# Designing a minibinder against an ACB domain

The target is an ACB domain-containing protein from Amniota.

Target sequence: MAEPGCGAQFQAAVRVIQGLPRSGSYRPSYEEMLRFYSYYKQATAGRCQEPRPGFWDPIGRYKWDAWHSLGRMSKEEAMAAYVAEMKKVAQKIIDTVRPDETTQEMFRYFEPLYEVIRDMPRPPDAFFRRAGGEWGRVPALSP

Starting binder: EEEEEMTDEEEEYAKILLKQLENGEYPDYLIRKFYKLGLSEEGIEFEFELGKEILKRILKKRKQ

Predicted starting complex, target first:
Amino acid sequence: MAEPGCGAQFQAAVRVIQGLPRSGSYRPSYEEMLRFYSYYKQATAGRCQEPRPGFWDPIGRYKWDAWHSLGRMSKEEAMAAYVAEMKKVAQKIIDTVRPDETTQEMFRYFEPLYEVIRDMPRPPDAFFRRAGGEWGRVPALSP
Amino acid sequence: EEEEEMTDEEEEYAKILLKQLENGEYPDYLIRKFYKLGLSEEGIEFEFELGKEILKRILKKRKQ
Repeated sequence: MAEPGCGAQFQAAVRVIQGLPRSGSYRPSYEEMLRFYSYYKQATAGRCQEPRPGFWDPIGRYKWDAWHSLGRMSKEEAMAAYVAEMKKVAQKIIDTVRPDETTQEMFRYFEPLYEVIRDMPRPPDAFFRRAGGEWGRVPALSP
Repeated sequence: EEEEEMTDEEEEYAKILLKQLENGEYPDYLIRKFYKLGLSEEGIEFEFELGKEILKRILKKRKQ
């Protein structure tokens, strides 16, 4: 049984990134957002064939430059790049964000990805098990 | 790529637009444009958040 195709993985990743709450514990950086934007445009519209916006449209110019920089990247390659960027972001959150109720709720947004992307980085069970286990487990501080 | 200097008029426009976006005053014509492109409400929000960060970056560079 094969893993779902890159299109399904891409759509799942887009839904998660665009659905992250503005007040949540993690928000993409400028560089991350621009990369997600560029891969999204390449994946949905293909190679940039539009003229660069005029200098009085600075938002459009930055978006165009990012999209145009992807050159001949295929739609399928762009979908894969979007998913790969999502994996990097997930790992960064796991590495840098303190496990608490807010982080736990944020990772529930990621749950649909775990069924579709087999190697998606996962937080340790400690992020989740406090809520429901008969056995309470204190995160180990010891070696 | 060749770096272009922003005019005083472009800077003023960027400041006005950034203030509008920070206040949640999203231009109707952009909202309609994004809906025509098939973006969800979440996708539209993402586009406006990116736009704000772009404007902040542009204005920060101008001050140097």

All structures and binding outcomes described here are computed, not measured.

## The third helix and the target's charged residues

Q: Binder E12, in helix 1, has no stable target contact, while L55, in helix 3, rests against target I59. What do E12K and L55A do?

A: They are predicted to improve binding, and this variant becomes the baseline, the design on which further changes are made. K12 makes no stable contact either, and A55 only grazes target I59, so the contacts do not explain the gain.

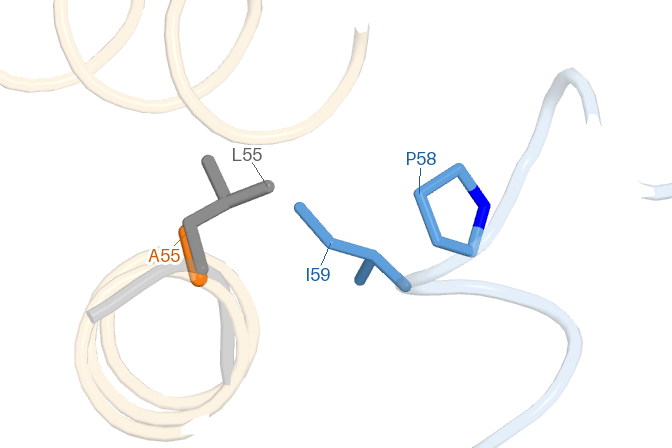
L55A beside target P58 and I59, with the old side chain gray, the new one orange and target residues blue. Here and below, any dashes link polar atoms that lie close in one sampled model; the text goes by what most predictions agree on, which may be fewer bonds.

Q: In helix 3, E47 touches target Y37 and forms a salt bridge and a backbone hydrogen bond with target K63. Binder E49 meets target R22 and pairs with R27. What follows from E47F and E49Q?

A: The variant is far less likely to bind, by the model, which cannot place it reliably. Removing two acids that face basic residues is a plausible cause. The baseline stands.

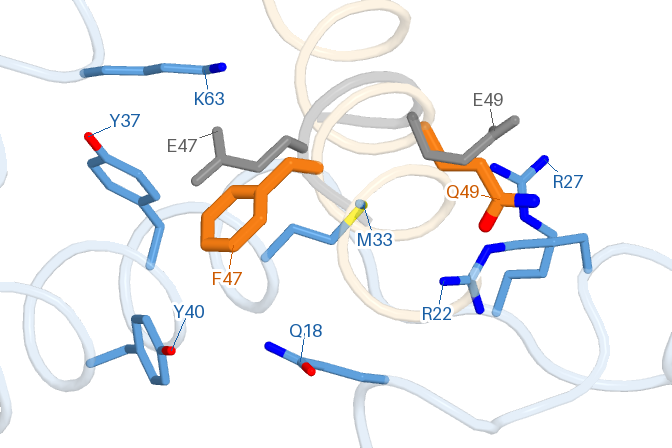
E47F and E49Q laid onto the earlier pose, with target R22, R27, Y37 and K63.

Q: Binder E10, in helix 1, touches target P58. In helix 3, E42 touches target Q18, and E47 meets target Y37 and K63. How do E10M, E42I and E47D fare?

A: They are predicted to be severely damaging and are dropped. No dependable pose emerges. Aspartate may be too short to stand in for E47, but two other acids vanish at the same time.

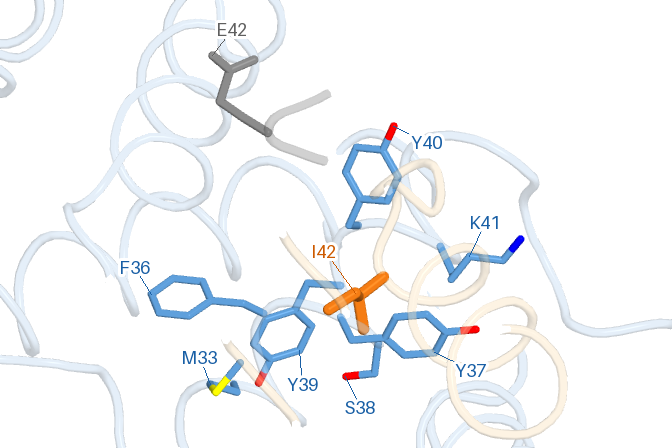
E42I laid onto the earlier pose, with target M33, Y37, Y40 and their neighbours.

## The N-terminal loop and the packing surfaces

Q: E4, in the binder's N-terminal loop, has no lasting target contact. Does E4D matter?

A: It is predicted to be tolerated, with about the same result, and the baseline keeps E4. D4 preserves the charge and likewise finds no partner. Binder M6 loses contact with target F55 at no evident cost.

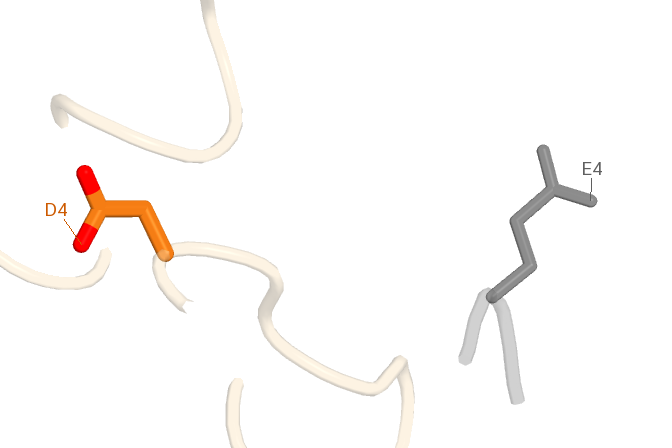
E4D with the old binder laid onto the new pose and no target residue near enough to draw.

Q: In helix 1, A14 grazes target P58 and L17 touches target I59. In helix 3, L50 sits among target M33, L34, Y37 and K63. What about A14Y, L17W and L50A?

A: These are predicted to impair binding and are not kept. The pose shifts. Y14 meets target F55 and P58 and hydrogen-bonds to the F55 backbone, W17 covers target P58 and I59, and contacts appear with target W56 and D57. However, A50 touches only target Y30, and binder M6, E9 and E10 lose contacts. The new aromatics probably cannot make up for the leucine's lost packing.

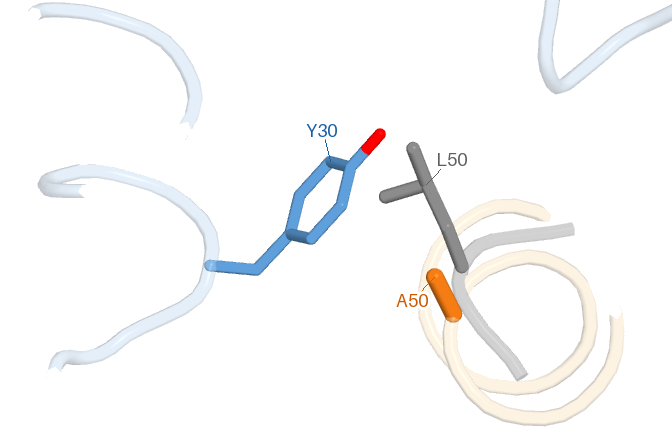
L50A and target Y30, with the old binder laid onto the new pose.

Q: Binder E9, in helix 1, touches target F55, and loop residue L39 touches target Y40. I54, in helix 3, lies against target Y30, I59, Y62 and K63. What do E9L, L39F and I54E bring?

A: Predicted binding is greatly impaired, and the baseline stays. The model finds no trustworthy pose. Placing a charge in the largely nonpolar site of I54 is the likeliest culprit, although that change is not tested alone.

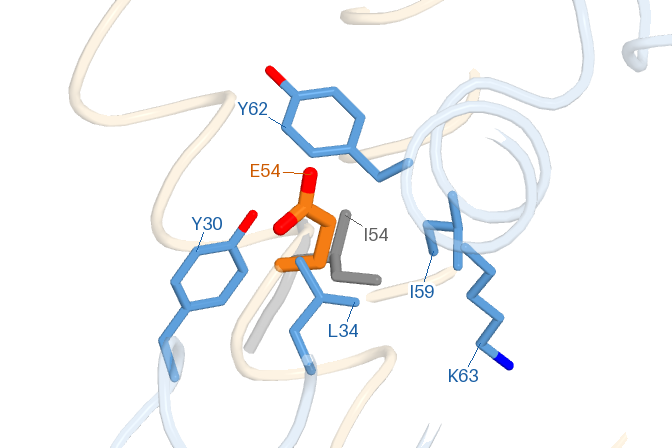
I54E laid onto the earlier pose, among target Y30, L34, I59, Y62 and K63.

Q: Binder E42 lies against target Q18. What does E42I do by itself?

A: It makes binding less likely, by the model, so E42 stays. I42 still touches target Q18, while binder Y13 loses target F55. A polar side chain probably suits the neighbouring glutamine better than a hydrocarbon does.

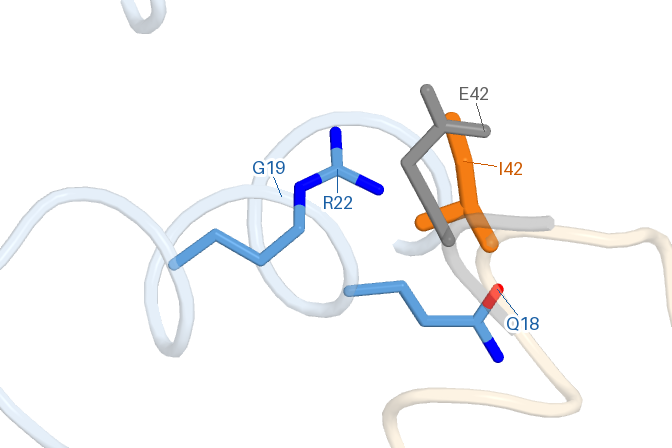
E42I near target Q18, G19 and R22.

## Around target M33 and K63

Q: Binder F34, in helix 2, has no stable contact. In helix 3, F46 sits against target I17, Q18, M33 and Y37, and G51 brushes target I59 and K63. What happens with F34Y, F46W and G51D?

A: The set is predicted to be advantageous and becomes the baseline. Y34 hydrogen-bonds to target K63, and D51 forms a salt bridge with that lysine while touching target I59. W46 meets target I17, Q18, M33 and F36, and binder M6 loses target F55. Both the larger ring and the lysine's new partners may help, but their shares cannot be separated.

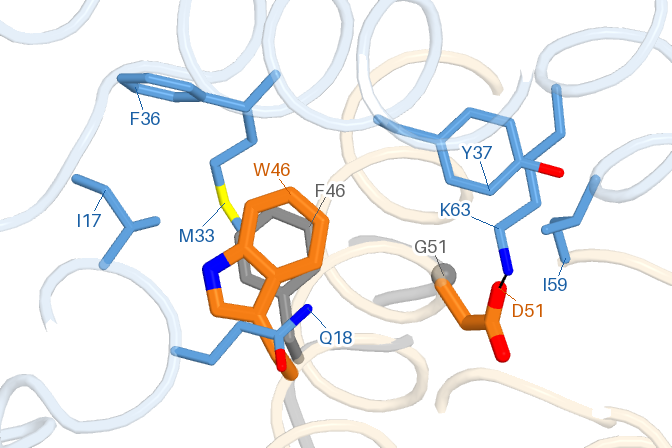
F46W and G51D with target I17, Q18, M33, F36, Y37, I59 and K63.

Q: Binder Y34 now hydrogen-bonds to target K63, and loop residue S40 just reaches target Q18. How do Y34Q and S40I compare?

A: They are predicted to be very damaging and are discarded. Q34 hydrogen-bonds to target D57 and K63, and I40 grazes that lysine. Binder E42, E47 and L50 lose their packing against target Q18, Y37 and K63, respectively, which suggests that helix 3 sits less snugly.

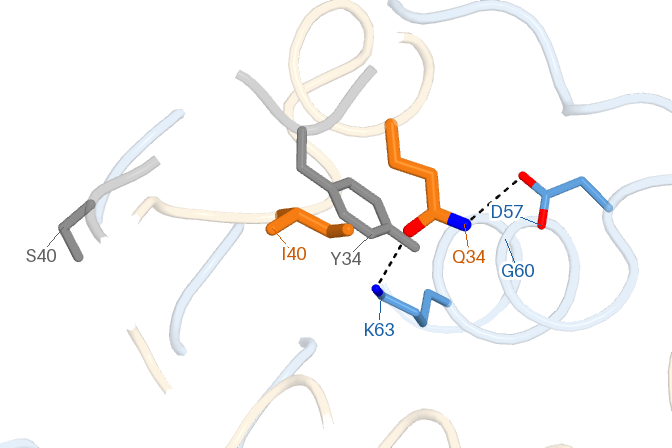
Y34Q and S40I near target D57, G60 and K63, with the old binder laid onto the new pose.

Q: In helix 2, Y34 bonds to target K63 and L37 lightly touches target K41. What if both become acids, as Y34D and L37D?

A: The variant is less likely to bind, by the model, and is set aside. D34 pairs with target K63 and D37 with target K41. These salt bridges may not repay the cost of stripping water from the charges, and aspartate also tends to weaken helices.

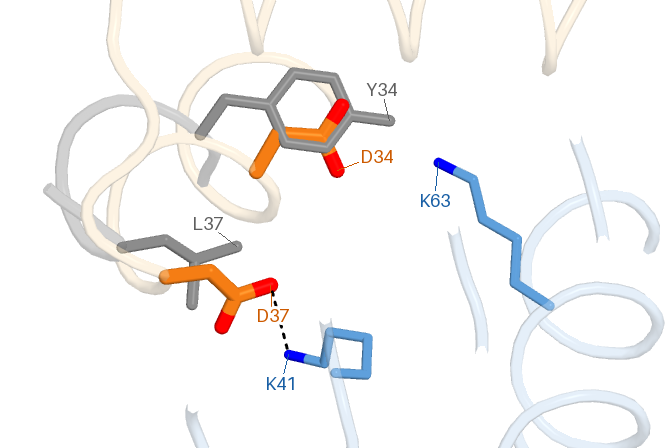
Y34D and L37D with target K41 and K63.

Q: Binder L39 leans on target Y40, while E53, in helix 3, pairs with target R27 and touches M33. What is the effect of L39D and E53N?

A: Binding is predicted to be impaired, and neither change is kept. D39 only skims target Y40, and N53 only skims target Y30 and M33. Losing both nonpolar packing and a salt bridge is the likely explanation.

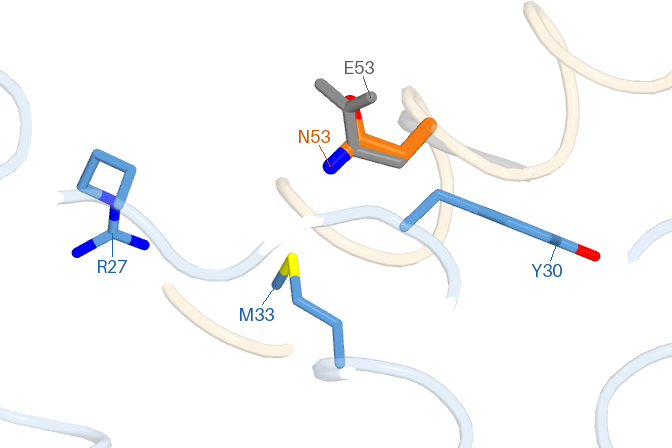
E53N near target R27, Y30 and M33.

## The target surface from F55 to K63

Q: M6, in the binder's N-terminal loop, has no steady partner in this baseline. What does M6I do?

A: It is predicted to improve binding and joins the baseline. I6 makes only glancing contact with target Y62. The branched side chain may help settle the loop, though so light a contact explains little.

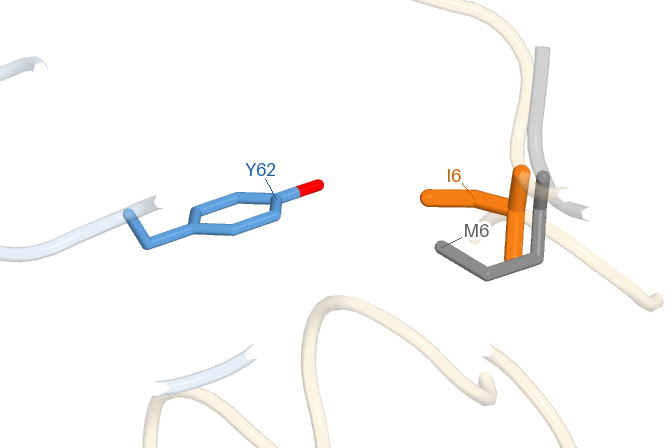
M6I beside target Y62.

Q: Binder D51 touches target I59 and pairs with K63, while R57, farther along helix 3, lies on target Y30. Where do D51T and R57A lead?

A: They are predicted to be damaging, so the baseline holds. T51 still touches target I59 but offers K63 a neutral hydrogen bond, and A57 still meets target Y30. Binder E9 and Y13 lose packing around target F55. The missing salt bridge may account for part of the decline.

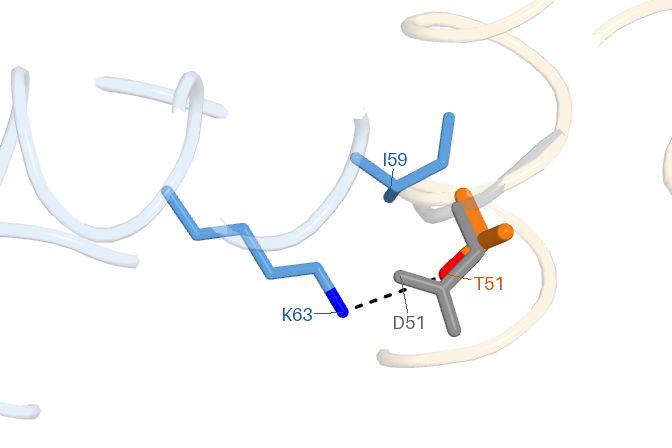
D51T with target I59 and K63.

Q: Binder E9 touches target F55, G43 in helix 3 grazes target Q18, and D51 meets target I59 and K63. What comes of E9V, G43A and D51E?

A: By the model, binding becomes less likely, and the variant is dropped. E51 keeps the salt bridge with target K63, and A43 brushes target Q18 and Y40. V9 scarcely reaches target F55 and W56, binder Y13 loses both, and binder E10 loses its salt bridge to target R61. The cost may therefore lie in helix 1.

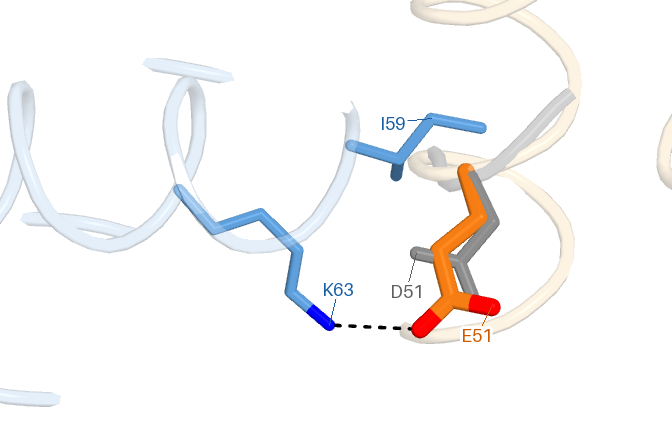
D51E with target I59 and K63.

Q: Binder E10 touches target P58 and pairs with R61, while binder R57 rests on target Y30. How do E10Q and R57E turn out?

A: The pair is predicted to be advantageous and is carried forward. Q10 keeps target P58 and hydrogen-bonds to the backbone of target F55, while E57 stays on target Y30. Binder E4 takes up a salt bridge with target R61, though binder E9 and Y13 lose packing around target F55. Glutamine can donate a hydrogen bond where glutamate cannot, which may contribute, as may the charge reversal at 57.

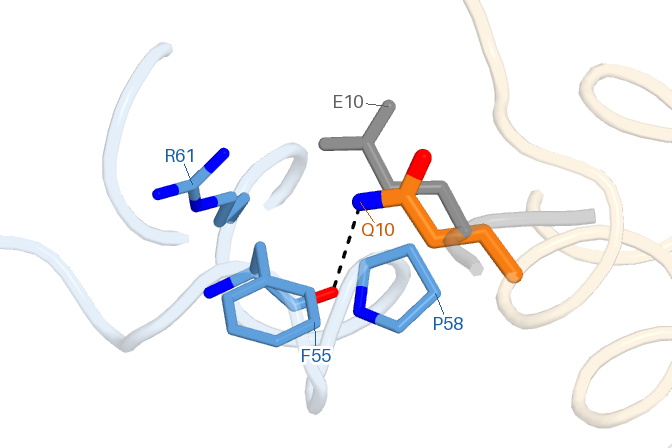
E10Q near target F55, P58 and R61.

Q: Binder E4 now pairs with target R52 and R61, and I58, late in helix 3, lies against target P58 and Y62. What about E4Q and I58P?

A: They are predicted to impair binding sharply and are rejected. Q4 has no stable contact, and the new proline only brushes target Y62. Lost salt bridges, lost packing and proline's disruption of helices could all contribute.

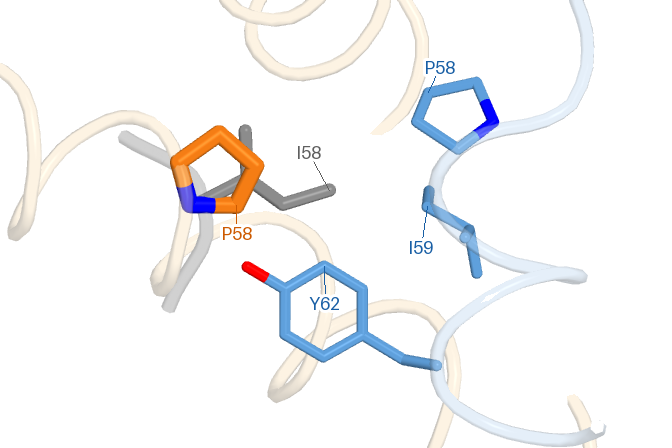
I58P beside target P58, I59 and Y62.

Q: Binder Q10 bonds to the target's F55 backbone and touches P58, and binder E57 touches target Y30. What do Q10F and E57P do?

A: The variant is much less likely to bind, by the model, and the baseline remains. F10 lies against target F55, P58 and R61, but its ring cannot supply the hydrogen bond. P57 loses target Y30 and probably distorts helix 3.

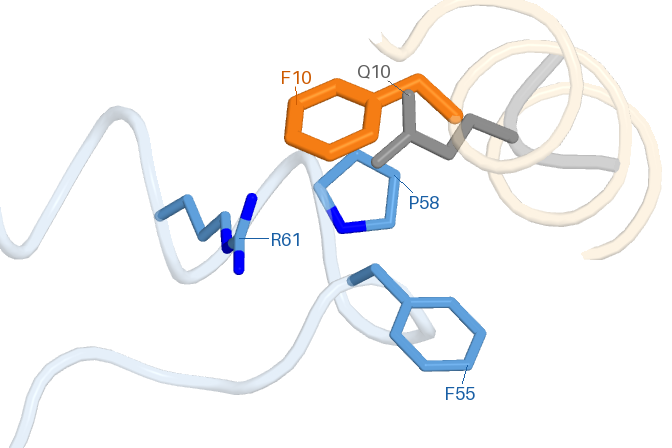
Q10F with target F55, P58 and R61.

Q: With binder Q10 on target F55 and P58, and binder S40 grazing target Q18, what is the result of Q10N and S40A?

A: They are predicted to be damaging and are not adopted. N10 retains the backbone hydrogen bond and the packing, while A40 has no stable contact. A shorter amide or the loss of the loop's hydroxyl could matter, but the contacts give no clear answer.

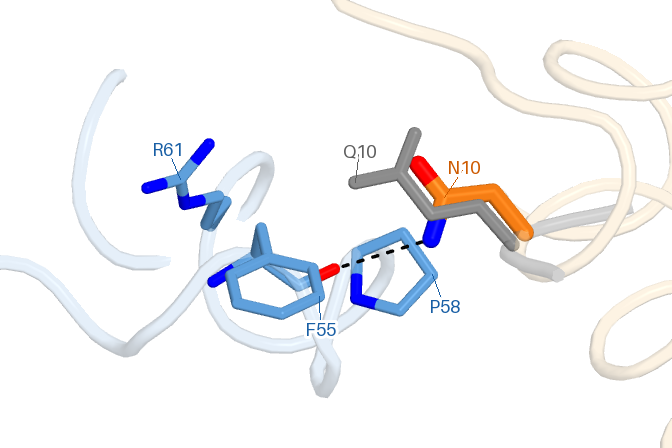
Q10N with target F55, P58 and R61.

## The whole interface

The best design carries M6I, E10Q, E12K, F34Y, F46W, G51D, L55A and R57E. By the model, it is far more likely to bind than the starting design, and its interface is predicted with confidence.

Final binder: EEEEEITDEQEKYAKILLKQLENGEYPDYLIRKYYKLGLSEEGIEWEFELDKEIAKEILKKRKQ

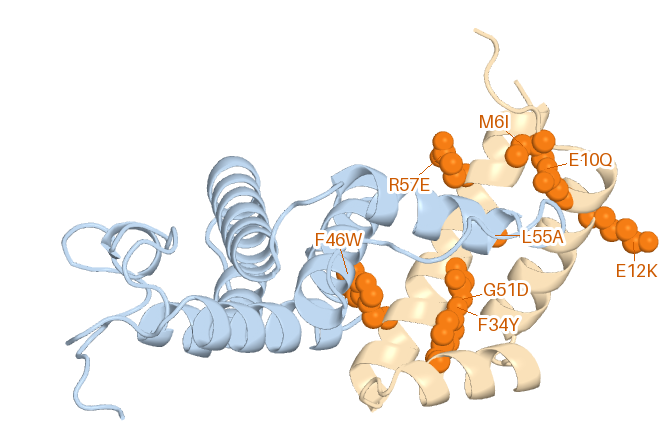
The final complex, with the target pale blue, the binder pale orange and side chains that differ from the start as orange spheres.

The predictions favor a nonpolar stripe along the binder's third helix. It has a large aromatic at 46 against target I17, M33 and F36, leucine at 50 against target M33, L34 and Y37, and isoleucines at 54 and 58 around target P58, I59 and Y62. Binder Y13, L17 and L39 extend this packing, and isoleucine is preferred to methionine at 6.

Around the stripe, they favor polar partners for the target's basic residues: binder E47, D51 and Y34 for target K63, binder E49 for target R22 and R27, and binder E4 for target R52 and R61. They also favor glutamate at binder position 42, and glutamine at 10 to reach the target's F55 backbone.

Most of the evidence comes from combined changes, but the predictions argue against putting charges or small residues at the packing positions, removing the acids of helix 3, adding aspartates to helix 2 merely to gain salt bridges, and placing proline in helix 3.